A minibinder against a putative TetR family transcriptional regulator from Rhodococcus

The starting design is a 64-residue minibinder that lays its second and third helices against a largely helical face of the regulator. Structures and outcomes alike are computed, with each mutant's effect inferred from a predicted complex and none measured.

Target: MTNARARLSRDQWIDAAFEALASHGPGAVAVEKVARTLGSTKGSFYWHFANRDELLQAALDRWEVLATERLISSVEASGEPAEVRLRRLVDAVTTGLAGRRAELELLAGIDHPVVSAAVRRVTERRVAYIVTLLVDLGMDRQKAEHRGVLAYSMYLGQMQLVHSAPDVVPGSGADAHALADEFVSMVLAG

Starting binder: MREELKELIQILKDKGSAFARYAAEFLEGQLNSVDESGSASSEAEKSALEFLINYADLFLEYLN

This is the structural model for those sequences.
Amino acid sequence: MTNARARLSRDQWIDAAFEALASHGPGAVAVEKVARTLGSTKGSFYWHFANRDELLQAALDRWEVLATERLISSVEASGEPAEVRLRRLVDAVTTGLAGRRAELELLAGIDHPVVSAAVRRVTERRVAYIVTLLVDLGMDRQKAEHRGVLAYSMYLGQMQLVHSAPDVVPGSGADAHALADEFVSMVLAG
Amino acid sequence: MREELKELIQILKDKGSAFARYAAEFLEGQLNSVDESGSASSEAEKSALEFLINYADLFLEYLN
């Protein structure tokens, strides 16, 4: 019988793992705990995954697609000039940061090897996209590579500060938009 | 377009999955940022909403 006895789909396991990961970090992704949350069993889990790290990897793979590849695709779909696409990207990742706690938890979980590898891949991809936009704008590639790292660093810093010290950094409203404008100006500066 | 994006956000919330909630929280934060920019530039607002609707659609495609 391949029915999980009410066997849950692979996607249901991945989704529950993502919720645990995004809320409490990689240590919360335990097979027995996730099974209990789903009203399922460890036996049902092993029907889909060889071990906990496979489940964790699957959840991170899905996050990588949704948070990085689909974002990039959406920015690219506009067909706008590269400066407009850069501004769209910066606006998308720096305004509304208060609603991004799950992202913060994922990026902070780098002590776990599976999470660390996923964060590294995402970082490489996101920096590479920024570099592509800067080169499209005519920036020298070596300069663009340095600016791409600095731009991503500024994003990470803002995300951390909005959650740890909100009084210091505007996370919304006109002040947040003005800060995003300064972000773009600094990235493009001479 | 604003109402269309709100409907897509609600569809994500109604799915009840963690990935759908992740998407809804992001899109809702972005919609609030567009609303806070005021009515000064309807072309810029339209462009921002088109981007968010497209991203919402890509989320839904992946989660289906």
């Amino acid at each position: 019988m391949t029915n999980a006895r009410a066997r849950l789909s692979r996607d249901q396991w991945i989704d529950a793992a993502f919720e645990a990961l995004a809320s409490h970090g990689p240590g919360a992704v335990a097979v027995e705990k996730v099974a209990r949350t789903l009203g399922s069993t460890k036996g049902s889990f092993y029907w889909h995954f060889a071990n906990r790290d496979e489940l964790l990897q699957a959840a991170l793979d899905r996050w990588e697609v949704l948070a990085t590849e689909r974002l990039i695709s959406s920015v690219e779909a506009s067909g706008e000039p590269a400066e407009v696409r850069l501004r769209r990207l910066v606006d998308a990742v720096t305004t509304g940061l208060a609603g991004r706690r799950a992202e913060l938890e994922l990026l902070a979980g780098i002590d776990h090897p599976v999470v660390s590898a996923a964060v590294r891949r995402v970082t490489e991809r996101r920096v590479a996209y920024i570099v592509t936009l800067l080169v499209d704008l005519g920036m020298d590639r070596q300069k663009a590579e340095h600016r791409g790292v600095l731009a991503y660093s500024m994003y990470l810093g803002q995300m951390q500060l909005v959650h740890s010290a909100p009084d210091v950094v505007p996370g919304s409203g006109a002040d947040a938009h003005a800060l995003a404008d300064e972000f773009v100006s600094m990235v493009l500066a001479g | 377009m604003r109402e269309e994006l709100k409907e897509l956000i609600q569809i994500l919330k109604d799915k009840g999955s963690a990935f759908a909630r992740y998407a809804a929280e992001f899109l809702e934060g972005q919609l609030n940022s567009v609303d806070e920019s005021g009515s000064a530039s309807s072309e810029a607002e339209k462009s921002a909403l088109e981007f968010l609707i497209n991203y919402a659609d890509l989320f839904l495609e992946y989660l289906n």

On the binder's second helix, Phe19 and Tyr22 lie against the target's Phe18 and Trp63, while Gln30, Ser33 and Glu36 form hydrogen bonds farther along. On the third, Phe51, Tyr55, Leu58 and Tyr62 follow the target from Val75 back to Arg62, and Glu61 pairs with its Arg70. All mutations are in the binder and are made on the current lead, initially this design.

1. In p.Glu25Asp/p.Gly29Ala/p.Ala44Glu, the first two original residues graze the target's Gly99 and Gly96, and the third has no stable partner. Predicted affinity increases relative to the start, and the mutant becomes the current lead. Ala29 brushes target Thr95 and Gly96, and Glu44 brushes Arg88. Such light contacts explain little; alanine may steady the helix better than glycine.

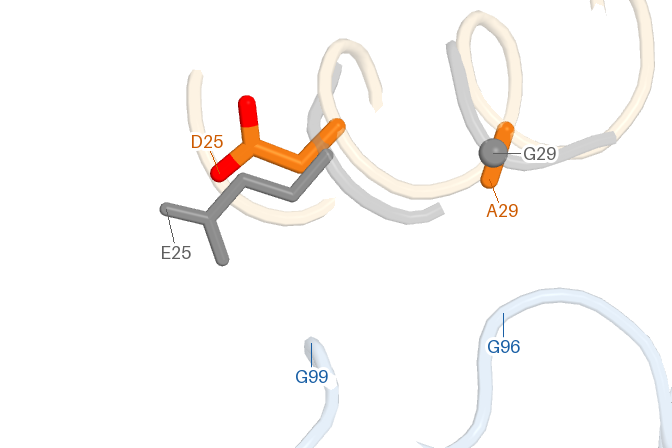
p.Gly29Ala and p.Glu25Asp near target Gly96 and Gly99, with old side chains gray, new ones orange and target residues blue. Dashes in these pictures mark polar contacts in a single prediction; a bond that most other predictions lack is treated as absent in the text.

2. Mutant p.Phe26Asn/p.Gln30Gly/p.Ser37Pro/p.Ser47Glu replaces residues touching, in order, target Ala92 and Arg100, Ala92 and Thr95, His177, and Arg88. This form is predicted to grip about as tightly, and the lead stands. Asn26 hydrogen-bonds to target Arg100, while Gly30 and Pro37 lose contact and Glu47 keeps little. These peripheral contacts seem dispensable, unless gains and losses cancel.

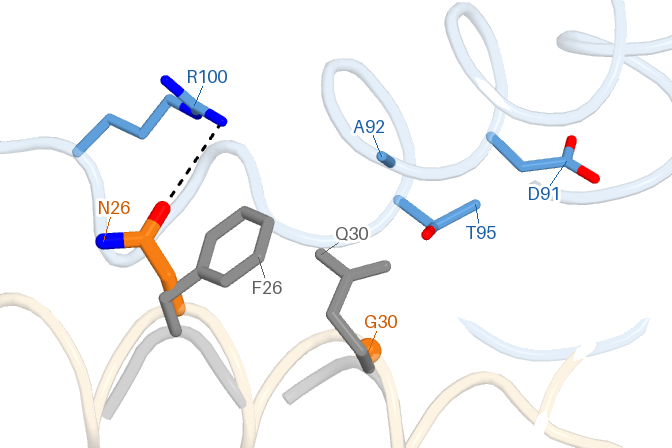
p.Gln30Gly and p.Phe26Asn beside target Asp91, Ala92, Thr95 and Arg100.

3. Before p.Phe26Tyr/p.Glu36Tyr/p.Tyr62Trp, Phe26 rests on target Ala92 and Arg100, Glu36 bonds to the Gly173 backbone, and Tyr62 covers Arg62, Val65, Leu66 and Arg70. The variant is expected to lose much affinity. Trp62 keeps the same partners and Tyr26 adds a hydrogen bond, but Tyr36 forfeits one and the binder's Phe51 leaves target Leu71. The larger rings may disturb the overall seating.

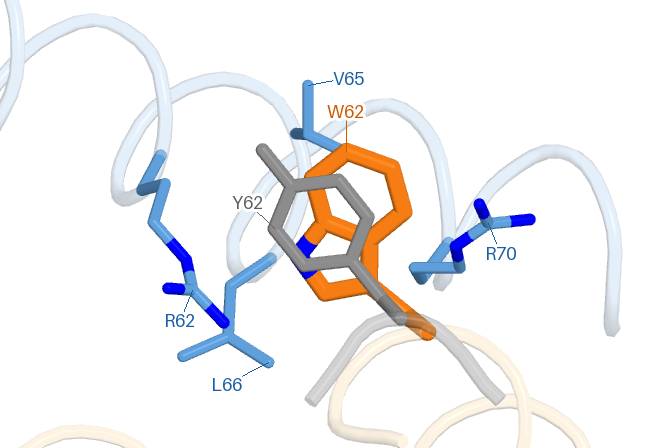
p.Tyr62Trp against target Arg62, Val65, Leu66 and Arg70.

4. Mutant p.Ser33Asp/p.Phe51Ile/p.Tyr62Ile alters Ser33, which has a backbone hydrogen bond with target His177, along with Tyr62 and Phe51, whose ring sits among target Leu71, Ser74, Val75, Arg88 and Ala92. The predicted effect on binding is to reduce it greatly. No reliable complex emerges. Isoleucine may be too short to replace either ring, though the new charge could also contribute.

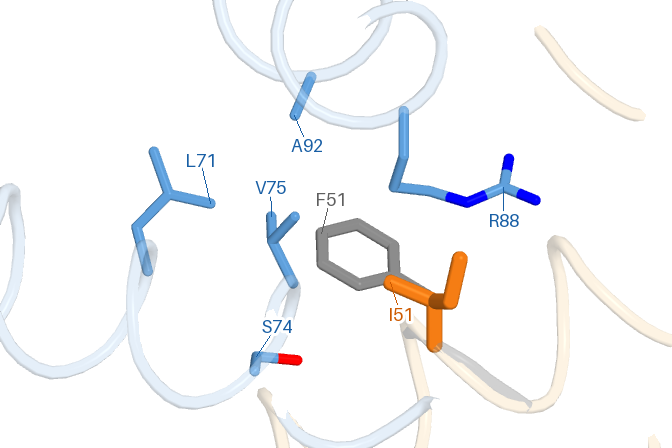
p.Phe51Ile overlaid on the lead's pose, among target Leu71, Ser74, Val75, Arg88 and Ala92.

5. Three tyrosines change in p.Tyr22His/p.Tyr55His/p.Tyr62Trp. Tyr22 touches target Phe18 and bonds to Glu103, Tyr55 lies on Arg70, Leu71 and Ser74 and bonds to the Leu66 backbone, and Tyr62 lies alongside. Modelled affinity falls far below the lead's. The binder's placement becomes uncertain; histidine, smaller and more polar, may cover these partly hydrophobic surfaces poorly.

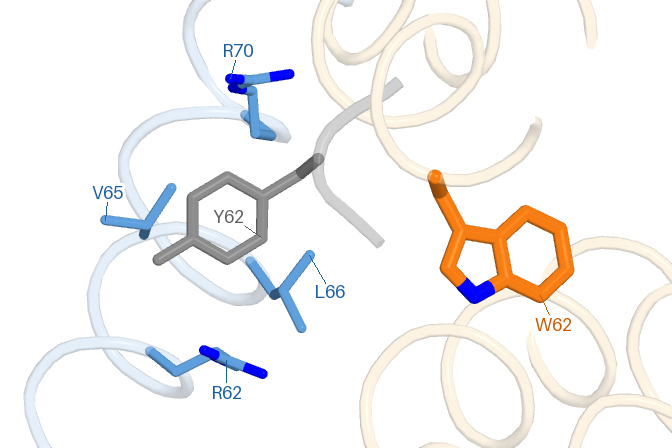
p.Tyr62Trp overlaid on the lead's pose, beside target Arg62, Val65, Leu66 and Arg70.

6. In p.Ala18Val/p.Gln30Lys/p.Ala48Asn, the outgoing residues meet target Asp15 and Glu19, meet Ala92 and Thr95, and skim Arg88, respectively. This form is predicted to grip far less tightly. Lys30 and Asn48 hydrogen-bond to target Thr95 and Arg88, but the backbone bonds from binder positions 18 and 19 to target Asp15 disappear. Branched valine may crowd that end of the helix.

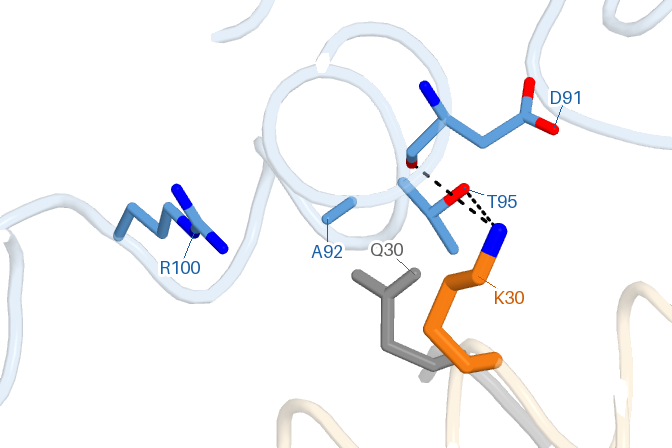
p.Gln30Lys near target Asp91, Ala92, Thr95 and Arg100.

7. Mutant p.Glu36Gln/p.Ala48Gln/p.Leu58Trp changes the partner of target Gly173, the alanine near Arg88, and a leucine lying on Arg70, Ser73 and Ser74. It is expected to lose affinity. Gln36 retains its hydrogen bond and Gln48 gains one to target Arg88, but Trp58 misses Ser74, and the binder's Phe51 loses contacts. Tryptophan may be too bulky for close seating here.

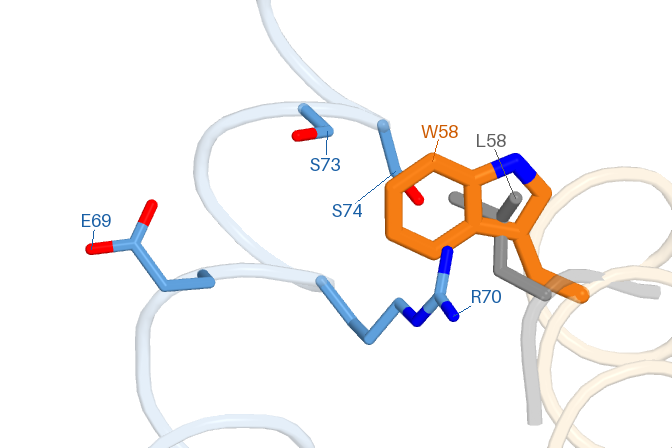
p.Leu58Trp beside target Glu69, Arg70, Ser73 and Ser74.

8. With p.Gln30Met/p.Phe51Ile/p.Tyr55His/p.Leu58Tyr, the glutamine on target Ala92 and Thr95 is replaced, as are three residues surrounding target Ser74. The modelled effect is a severe reduction in binding. The prediction settles on no dependable arrangement. Neighboring contacts are probably disrupted together, and no single mutation can be blamed.

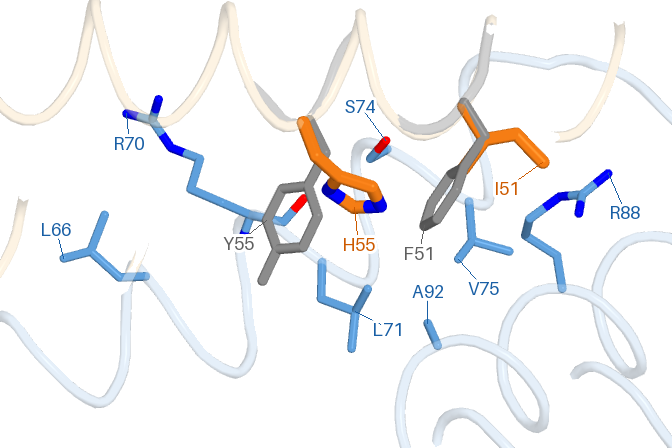
p.Phe51Ile and p.Tyr55His overlaid on the lead's pose, with target Leu66, Arg70, Leu71, Ser74, Val75, Arg88 and Ala92.

9. Mutant p.Tyr22Asn/p.Phe51Val/p.Leu58Phe exchanges the ring on target Phe18, the ring between Leu71 and Ala92, and the leucine over Ser73. Predicted affinity decreases sharply relative to the lead. Again no trustworthy complex forms. Shrinking an aromatic residue on each helix plausibly removes too much buried surface.

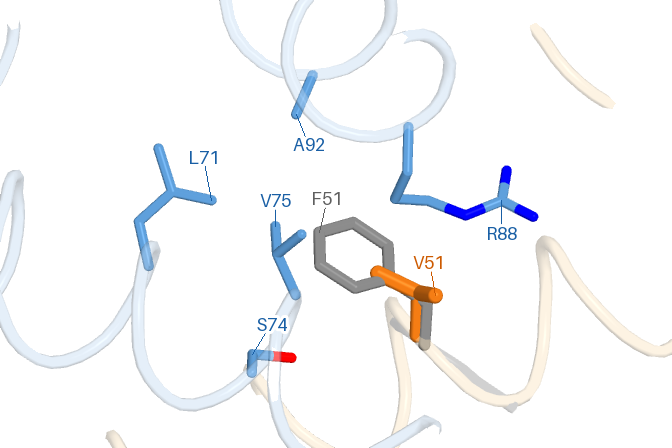
p.Phe51Val overlaid on the lead's pose, among target Leu71, Ser74, Val75, Arg88 and Ala92.

10. In p.Ile11Glu/p.Phe26Asn/p.Tyr55Leu, Ile11 has no steady target contact, Phe26 lies on target Ala92 and Arg100, and Tyr55 spans Leu66 to Ser74. This form is predicted to grip more tightly and becomes the current lead. Leu55 gives up the hydrogen bond to target Leu66 but keeps Arg70, Leu71 and Ser74, while Asn26 only grazes Arg100. The binder's Tyr22 now reaches target Trp63 and Leu66, and its Phe59 reaches Arg70. Smaller side chains may let the helices settle, though the credit cannot be divided.

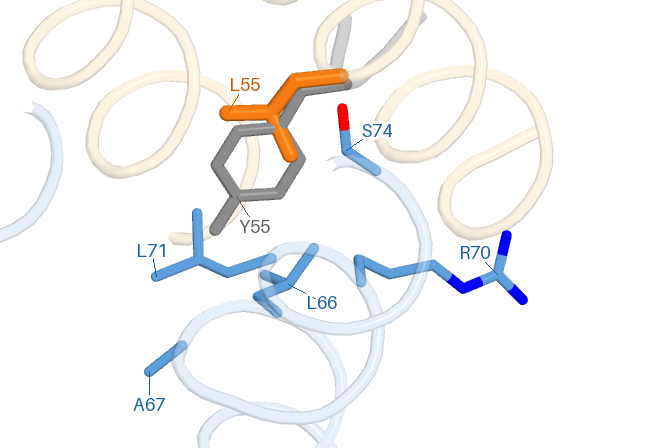
p.Tyr55Leu against target Leu66, Ala67, Arg70, Leu71 and Ser74.

11. Mutant p.Phe19Ala/p.Ser33Phe/p.Phe59Ile removes a ring that touches target Ile14, Asp15, Phe18, Ala59, Arg62, Trp63 and Leu66, the serine at His177, and a ring on Leu66 and Arg70. It is expected roughly to keep the affinity of the lead, which stays. Ala19 holds only target Asp15 and Phe18, and Ile59 makes scant contact, while Phe33 spreads over Asp91, Thr95, Ala176 and His177. Either that compensates, or Phe19 matters less than its many contacts suggest.

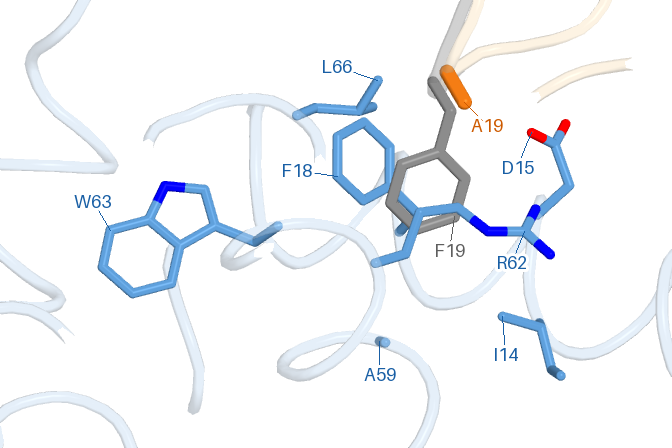
p.Phe19Ala among target Ile14, Asp15, Phe18, Ala59, Arg62, Trp63 and Leu66.

12. Before p.Ala29Glu/p.Glu36Asp/p.Asn64Gln, Ala29 skims target Thr95 and Gly96, Glu36 bonds to Gly173, and Asn64 has no stable partner. The predicted effect on binding is essentially nothing, so the lead is retained. Glu29 rests on target Gly96, and the shorter Asp36 loses the hydrogen bond, which therefore appears to matter little.

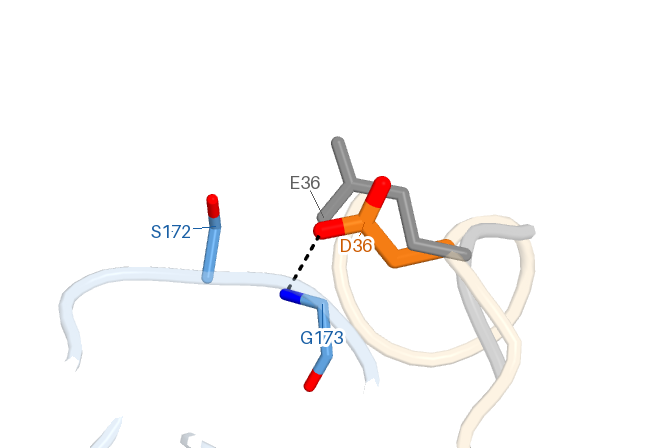
p.Glu36Asp near target Ser172 and Gly173.

13. Mutant p.Glu36Ala/p.Leu55Tyr/p.Leu58Met/p.Tyr62Leu changes the partner of target Gly173 and three residues that all touch target Arg70. Computed affinity drops far below the lead's. Tyr55 and Met58 both lose target Arg70, Leu62 loses Arg62, and Ala36 merely rests on Gly173. Poorer packing along the third helix is a likely cause.

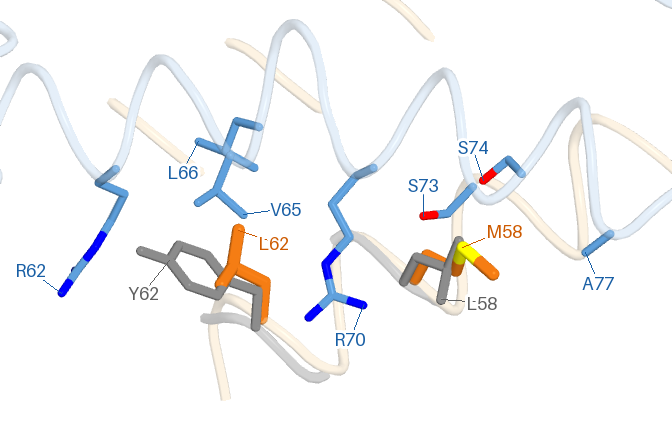
p.Tyr62Leu and p.Leu58Met along target Arg62, Val65, Leu66, Arg70, Ser73, Ser74 and Ala77.

14. In p.Phe19Ile/p.Ser33Asp/p.Leu58Phe, the original residues occupy the patch around target Phe18, bond to His177, and lie across Arg70, Ser73 and Ser74. This form is predicted to grip less tightly. Ile19 has fewer partners, Asp33 trades target His177 for Thr95 and Gly173, and Phe58 reaches Ala77 but loses a backbone bond to Arg70. The binder's Phe51 also leaves target Leu71, suggesting a shifted helix.

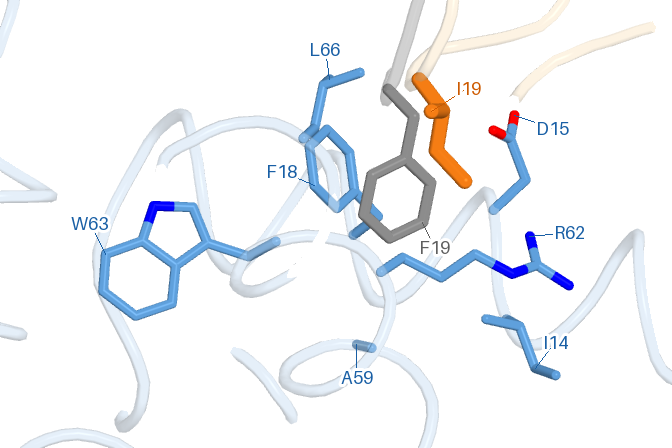
p.Phe19Ile among target Ile14, Asp15, Phe18, Ala59, Arg62, Trp63 and Leu66.

15. Mutant p.Ala18Phe/p.Tyr22Val/p.Leu58Tyr replaces the alanine at target Asp15 and Glu19, the tyrosine on Phe18, Trp63, Leu66 and Ala67, and the leucine over Ser73. It is expected to lose affinity. Phe18 of the binder gains packing and Tyr58 keeps leucine's partners, but Val22 has no lasting contact. Position 22 seems to need the reach of a ring.

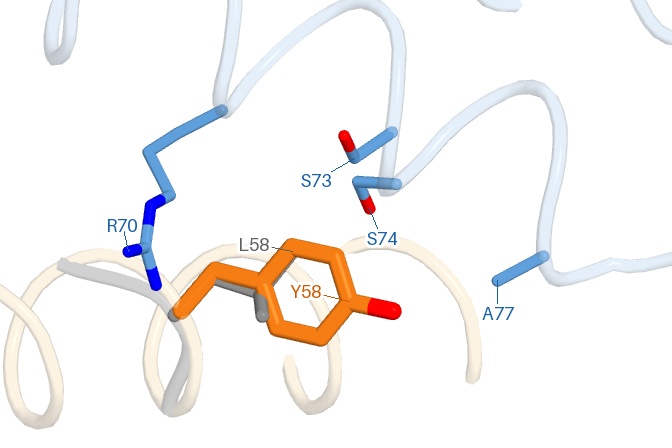
p.Leu58Tyr beside target Arg70, Ser73, Ser74 and Ala77.

16. The three rings replaced in p.Phe19Leu/p.Tyr22Lys/p.Tyr62Phe all touch target Leu66. The predicted effect is to weaken binding drastically. No credible binding mode remains. Lysine probably suits the hydrophobic patch poorly, although the other changes, including loss of the Tyr62 hydroxyl, may contribute.

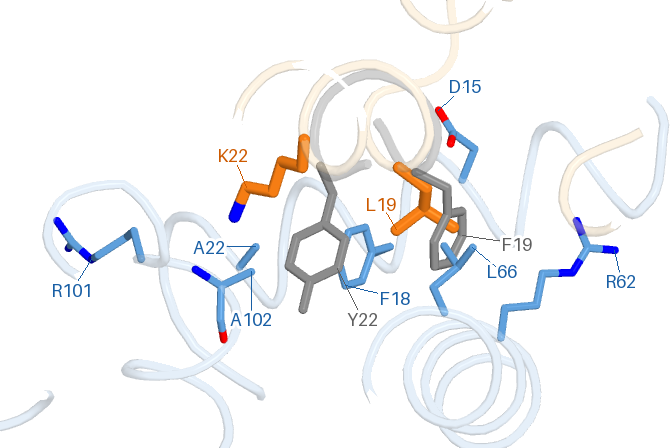
p.Phe19Leu and p.Tyr22Lys overlaid on the lead's pose, with target Asp15, Phe18, Ala22, Arg62, Leu66, Arg101 and Ala102.

17. Before p.Ser17Thr/p.Phe19Ser/p.Ser37Ala/p.Asn54Thr, Ser17 grazes target Asp15, Phe19 fills the patch around Phe18, Ser37 touches His177, and Asn54 bonds to Ser74. Predicted affinity increases, making this the current lead. Ser19 hydrogen-bonds to target Asp15 and Arg62, while Thr17, Ala37 and Thr54 rest against Asp15, His177 and Ser74. A small hydroxyl may suit those charged neighbors better than a ring, but the mutations are not separated.

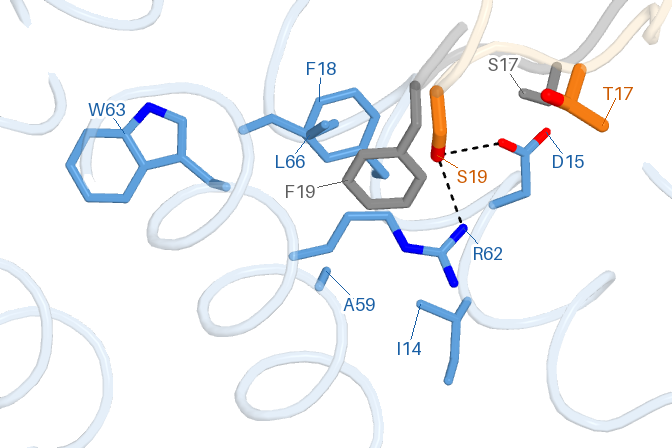
p.Phe19Ser and p.Ser17Thr with target Ile14, Asp15, Phe18, Ala59, Arg62, Trp63 and Leu66.

The best design combines mutants 1, 10 and 17. It has a confidently modelled interface and is predicted to bind far better than the start.

Final binder: MREELKELIQELKDKGTASARYAADNLEAQLNSVDEAGSASSEEEKSALEFLITLADLFLEYLN

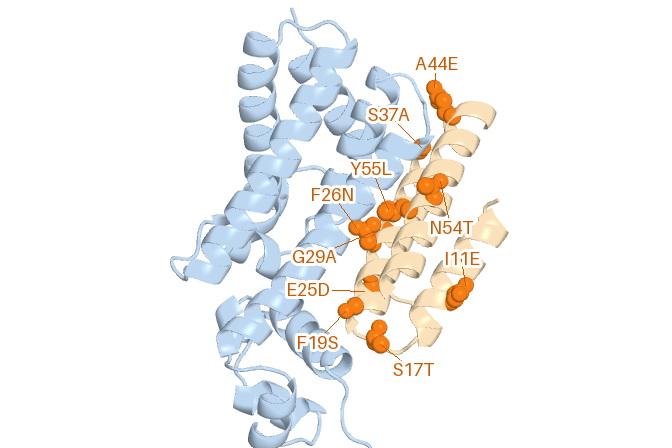
The whole final complex, with the target pale blue, the binder pale orange and side chains that differ from the start as orange spheres.

The predictions favor three aromatic residues on the binder: Tyr22 on target Phe18 and Leu66, Phe51 between target Leu71 and Ala92, and Tyr62 on target Arg62, Val65 and Leu66. Every mutant replacing one fares worse, though always alongside other mutations. The same holds for the binder's Leu58, which, with Leu55, supplies medium-sized aliphatic packing along target Arg70 to Ser74. Its Glu61 salt bridge to target Arg70 persists but is untested.

Near target Asp15, the predictions favor small residues, with Thr17, Ala18 and a hydrogen-bonding Ser19. Binder positions 26, 29, 36 and 37 appear more forgiving. Best avoided are rings at 58, small or charged replacements at 22, shorter side chains at 51 and aspartate at 33, along with added hydrogen bonds that come at the expense of close helix packing.